Designing a minibinder against a Prevotella single-stranded DNA-binding protein

The target was a single-stranded DNA-binding protein from Prevotella sp.: MNNLTIIGRLGAEPVVRTTKETIFARISLGVNHKKDNVEETEWLEVILWNNLASVAQQYYHTGDKVYVKGHLSSSSYEDKEGVTHNVTQIVADDIEKLSTAKRNIQEQSK

The starting binder had this sequence: MNEKLVREVKDEIILLFQFAKMRVKDDGKSIEEALEEIKEILLQQFPDYPEEEIEEVLNSFKDEIISFVNN

Every structure and outcome described here came from computational prediction, and none was confirmed by experiment.

1. Applied to the starting binder, S60V was predicted to be highly beneficial for binding, giving the best design so far. In binder helix 3, both Ser60 and Val60 hydrogen-bonded to target Lys80 through their backbone, so that contact did not explain the gain. Elsewhere, binder Ile14, Lys21 and Ile41 reached target Val87, Ser75 and Phe24, respectively, while binder Leu16 and Glu37 lost packing contacts. Valine may have acted indirectly, by changing how the helices settled.

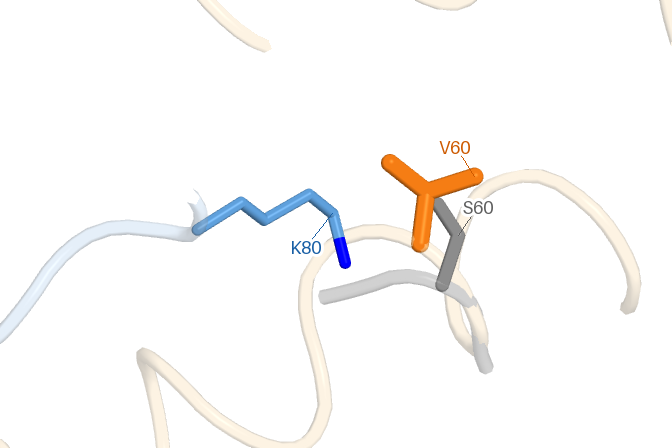
S60V beside target Lys80, with the old side chain in gray, the new one in orange and the target in blue. Each close-up shows one of several predicted models, with close polar atoms joined by dashes; the discussion ignores those that don't recur across predictions.

2. R23I probably left the binder holding the target far less tightly, and it was dropped. In helix 1, binder Arg23 had formed a salt bridge with target Glu21 and a hydrogen bond with target Thr22, whereas isoleucine only grazed Thr22. A short hydrocarbon side chain presumably lacked the reach and charge that suited this target loop.

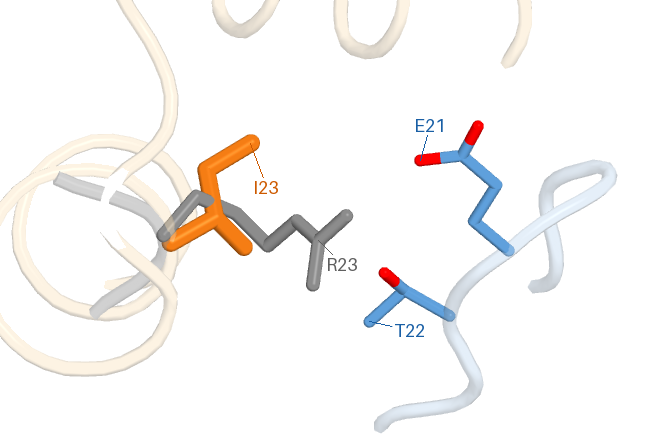
R23I with target Glu21 and Thr22.

3. When introduced into the binder, M22R improved predicted binding and was kept alongside S60V. Methionine and arginine at this helix 1 position both lay against target Trp49, but arginine's positive charge may have added an attraction to the aromatic ring. Binder Glu12 also gained a salt bridge with target Arg26, and binder Asn71 met target Ser76.

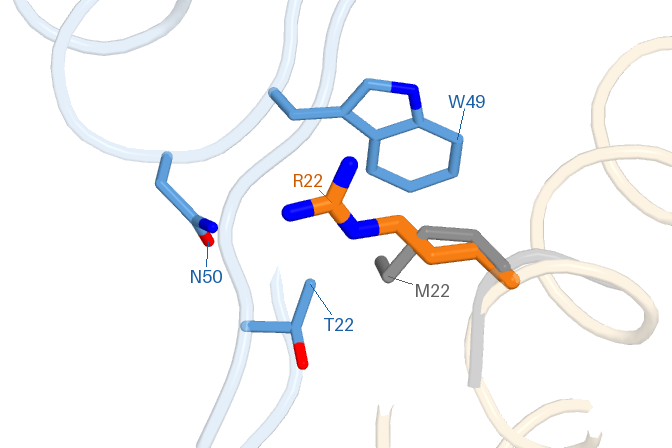
M22R with target Thr22, Trp49 and Asn50.

4. R23L appeared to impair modelled binding severely and was discarded. Like isoleucine, leucine gave up the salt bridge to target Glu21 and the hydrogen bond to target Thr22. With either replacement, binder Glu37 gained a hydrogen bond to target Thr19, which evidently did not compensate. The shared result pointed to the loss of arginine's polar contacts more than to side-chain shape.

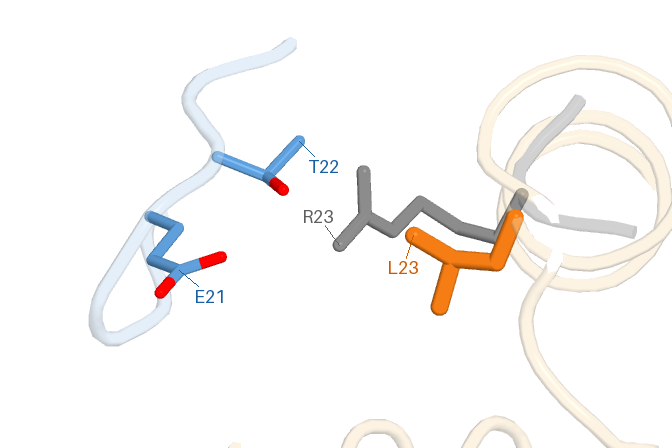
R23L beside target Glu21 and Thr22.

5. Carrying N71E, the modelled complex appeared less stable than that of the best design so far, so asparagine stayed. At the binder's C-terminus, Asn71 had rested against target Ser76. Glutamate kept that contact and added a hydrogen bond, so the contacts did not explain the decline. The extra negative charge was one possible cause.

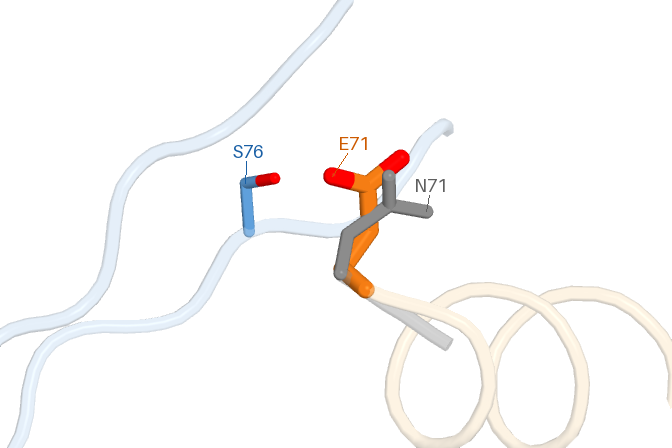
N71E beside target Ser76.

6. Once the binder acquired E12Y/L15D/R23H, the complex was expected to be far less stable, and none of these helix 1 edits was kept. Binder Tyr12 lay against target Arg17, in place of glutamate's salt bridge to target Arg26. Binder Leu15 had packed against target Phe24 and Arg26, whereas Asp15 stayed on Phe24 and paired with both arginines. Binder His23 lost arginine's bonds to target Glu21 and Thr22, and several helix 2 contacts disappeared. Losing binder Arg23 plausibly contributed, but its share could not be separated.

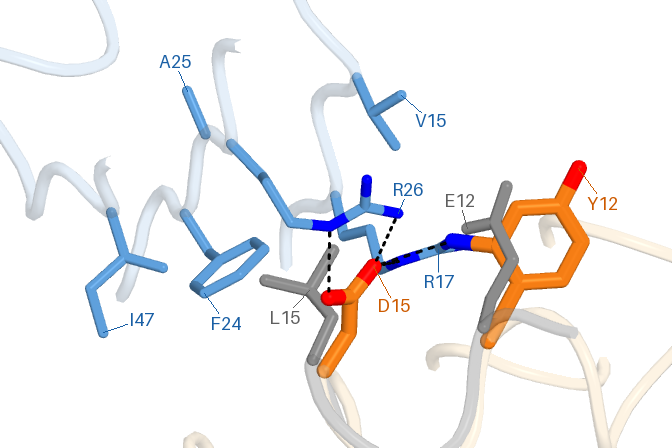
L15D and E12Y with target Val15, Arg17, Phe24, Ala25, Arg26 and Ile47.

7. R23Q/E37K/S67T was predicted to be detrimental to binding and was set aside. Binder Gln23 made no lasting target contact, while Lys37 in helix 2 turned a like-charge approach to target Glu21 into a salt bridge. Binder Thr67 preserved serine's contacts with target Tyr77 and the Glu78 backbone. The new lysine may have partly stood in for the missing arginine, although no design tested it alone.

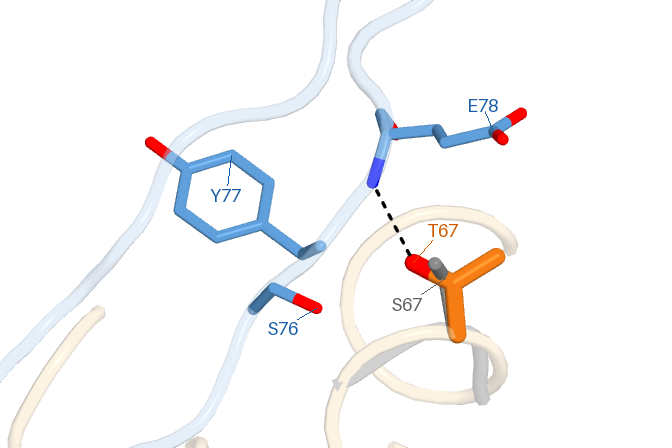
S67T with target Ser76, Tyr77 and Glu78.

8. R23S/K29Q/E40K probably left the binder attached less tightly, and the best design so far stood. Binder Arg23 and the loop residue Lys29 had both paired with target Glu21, and binder Glu40 had leaned on target Thr19. None of their replacements held a steady contact, which suggested a weakened grip on this target loop without singling out an edit.

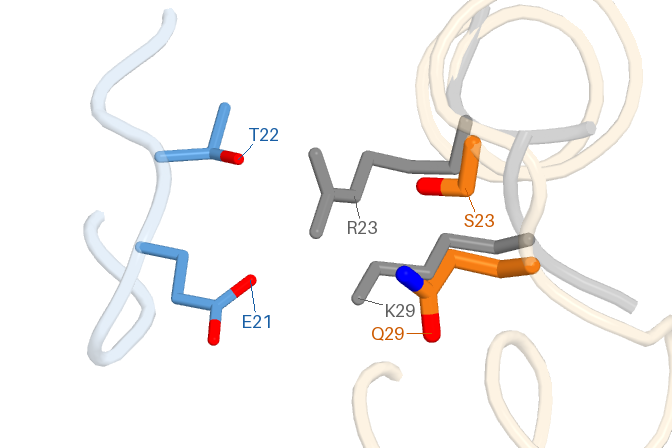
R23S and K29Q with target Glu21 and Thr22.

9. When introduced into helix 3, F68L impaired predicted binding and was not retained. Binder Phe68 had spanned target Ser75, Tyr77 and Val87. Leucine kept the first two and touched target Ser76, but no longer reached Val87. The larger, flat ring seemed better suited to covering this patch of target strands.

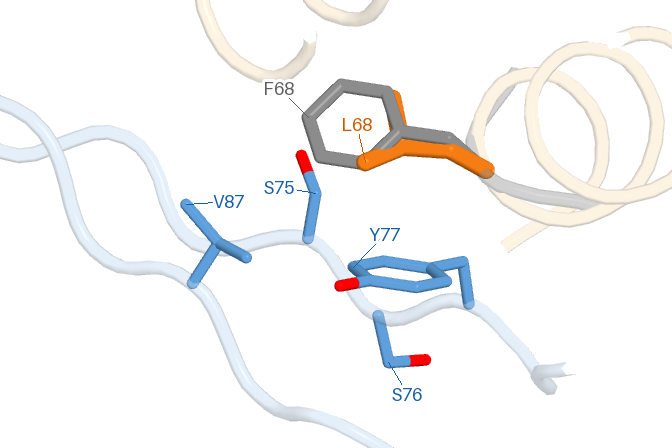
F68L with target Ser75, Ser76, Tyr77 and Val87.

10. N71V appeared to weaken computed binding, so binder Asn71 again remained. Where asparagine had sat against target Ser76, valine scarcely made contact. A branched, nonpolar side chain may have been a poor partner for a small polar residue on the target surface.

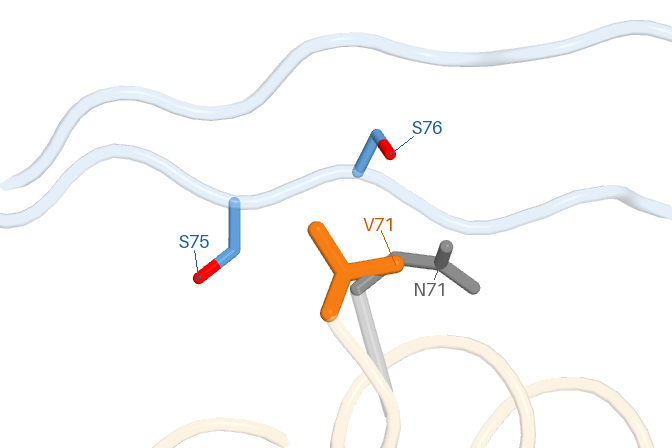
N71V beside target Ser75 and Ser76.

11. Carrying R22K, the predicted complex appeared about as stable as that of the best design so far, and arginine was retained. Lysine also lay against target Trp49, consistent with either long, positive side chain suiting the ring. Binder Glu12 lost its salt bridge to target Arg26 and binder Gln45 its packing against target Arg17, at no evident cost.

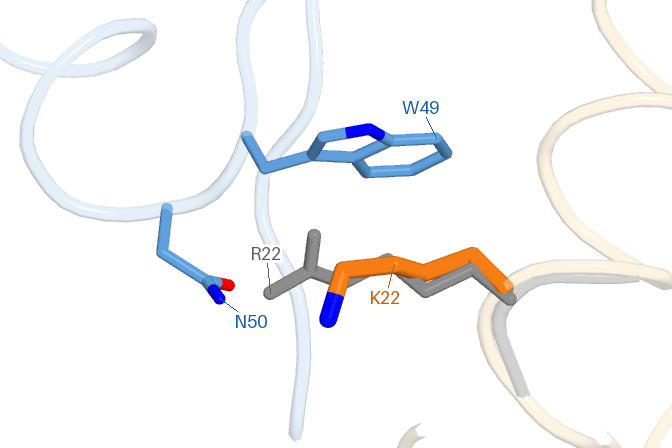
R22K beside target Trp49 and Asn50.

12. With N71T in the binder, the complex was expected to be about as stable as before, and the edit was not adopted. Threonine maintained asparagine's contact with target Ser76 and added a hydrogen bond to its backbone. Since the similarly shaped valine had fared worse, a small, neutral, polar side chain seemed to be what this position favored.

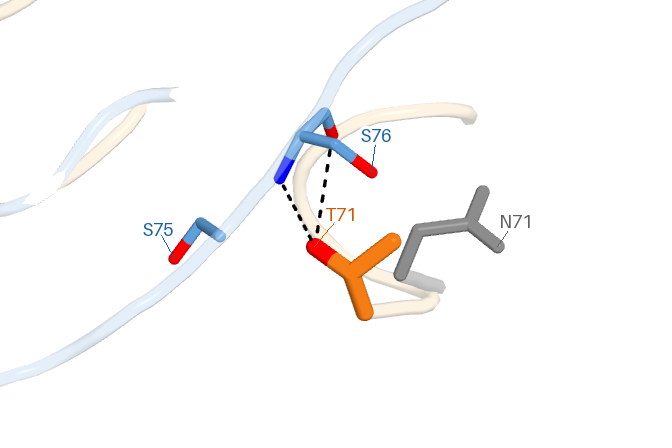
N71T beside target Ser75 and Ser76.

13. Applied to helix 1, Q18M was predicted to benefit binding, and it joined S60V/M22R in the best design so far. Binder Gln18 had packed only against target Gln89, while methionine also reached target Ile47 and Trp49. Its flexible, nonpolar side chain likely fitted this largely hydrophobic patch better than an amide did. Binder Ile14 also met target Gln89, and binder Glu40 left target Thr19.

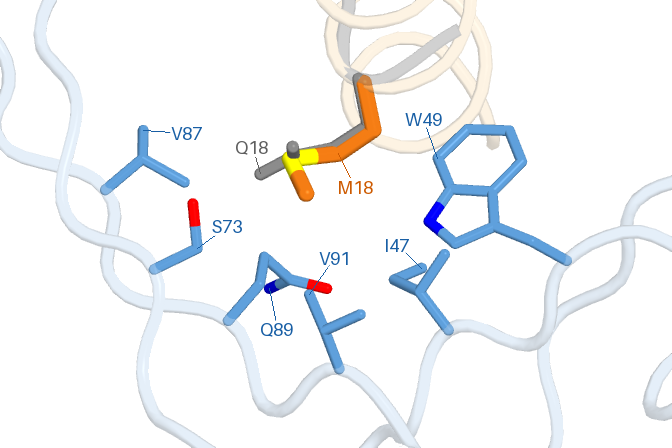
Q18M among target Ile47, Trp49, Ser73, Val87, Gln89 and Val91.

14. F17M probably left the binder holding the target about as tightly, so binder Phe17 stayed. Both side chains rested against target Tyr77 from helix 1, with no contact changes elsewhere. Nonpolar bulk apparently sufficed here, even without an aromatic ring.

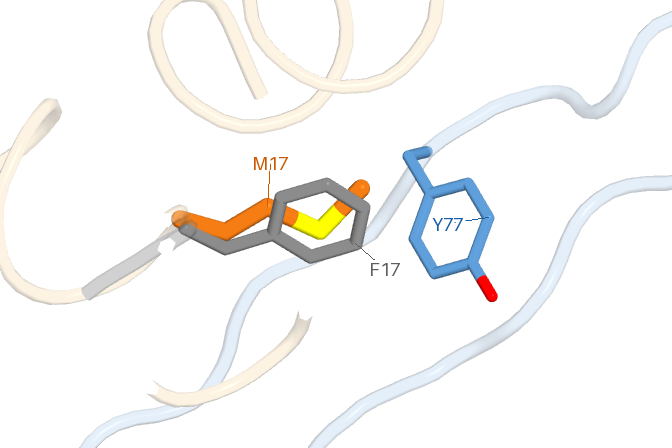
F17M beside target Tyr77.

15. When introduced together, I41A/Q44N/N59E improved predicted binding, and all three edits were carried forward. In helix 2, binder Ile41 had packed against target Arg17, Thr19 and Phe24, whereas alanine only brushed the surface. Binder Asn44 hydrogen-bonded to the backbone of target Thr18, which glutamine had hardly reached. Binder position 59 in helix 3 made no steady contact before or after. Binder Glu12, Leu15 and Leu16 gained packing against target Val15, Ala25 and Phe24, respectively, although binder Arg23 lost its hydrogen bond to target Thr22. Smaller side chains may have let the helices reseat, but no single edit could be credited.

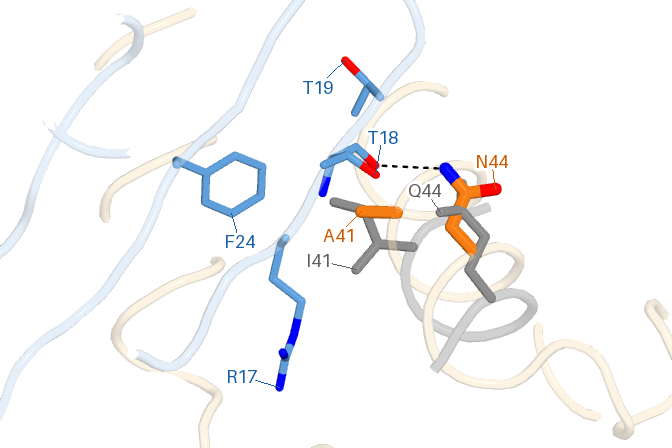
I41A and Q44N with target Arg17, Thr18, Thr19 and Phe24.

16. A41V/V60S/S67Q appeared to have little net effect on modelled binding and was not kept. Binder Val41 packed against target Arg17 and Phe24, where alanine had made little contact, and binder Ser60 retained the backbone bond to target Lys80. Binder Gln67 kept serine's contacts and added packing against target Glu78. Reversing the earlier S60V thus carried no visible penalty, perhaps because the other edits compensated or because valine mattered less in this background.

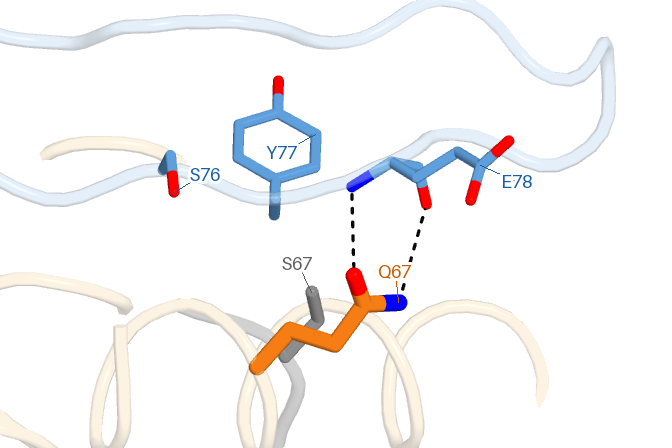
S67Q with target Ser76, Tyr77 and Glu78.

The best design overall was design 15, which carried Q18M/M22R/I41A/Q44N/N59E/S60V and was predicted to bind far better than the starting binder: MNEKLVREVKDEIILLFMFAKRRVKDDGKSIEEALEEIKEALLNQFPDYPEEEIEEVLEVFKDEIISFVNN

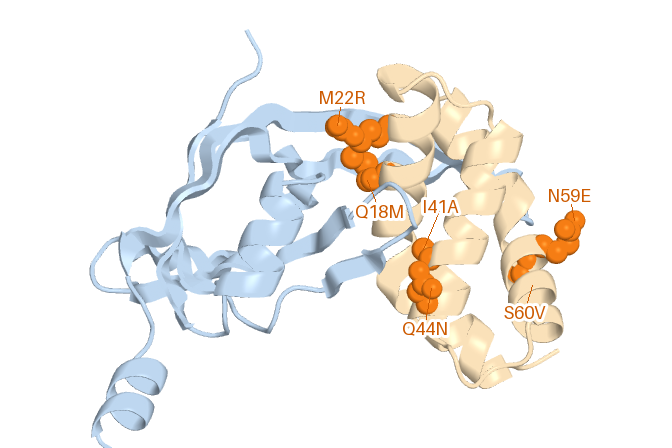
The whole final complex, with the target in pale blue, the binder in pale orange and the side chains that differ from the start as orange spheres.

The predictions favored a binder that covered the target's strands with nonpolar side chains and offered positive charge to its Glu21 loop. In binder helix 1, that meant methionine at position 18 against target Ile47 and Trp49, arginine or lysine at 22 beside Trp49, and phenylalanine or methionine at 17 against target Tyr77. Binder Leu15, Leu16 and Phe19 gathered around target Phe24, though none was tested alone. Binder Arg23 paired with target Glu21, supported by binder Lys29, and every design that replaced the arginine fared worse.

Toward the binder's C-terminus, the predictions favored phenylalanine at position 68 and asparagine or threonine at 71. Valine at 60 brought a large predicted gain when first introduced, seemingly indirectly, while binder Ala41, Asn44 and Glu59 were supported only as a group. The choices to avoid were isoleucine or leucine at 23, leucine at 68, and glutamate or valine at 71. An added hydrogen bond or salt bridge was not in itself a reliable sign of tighter predicted binding.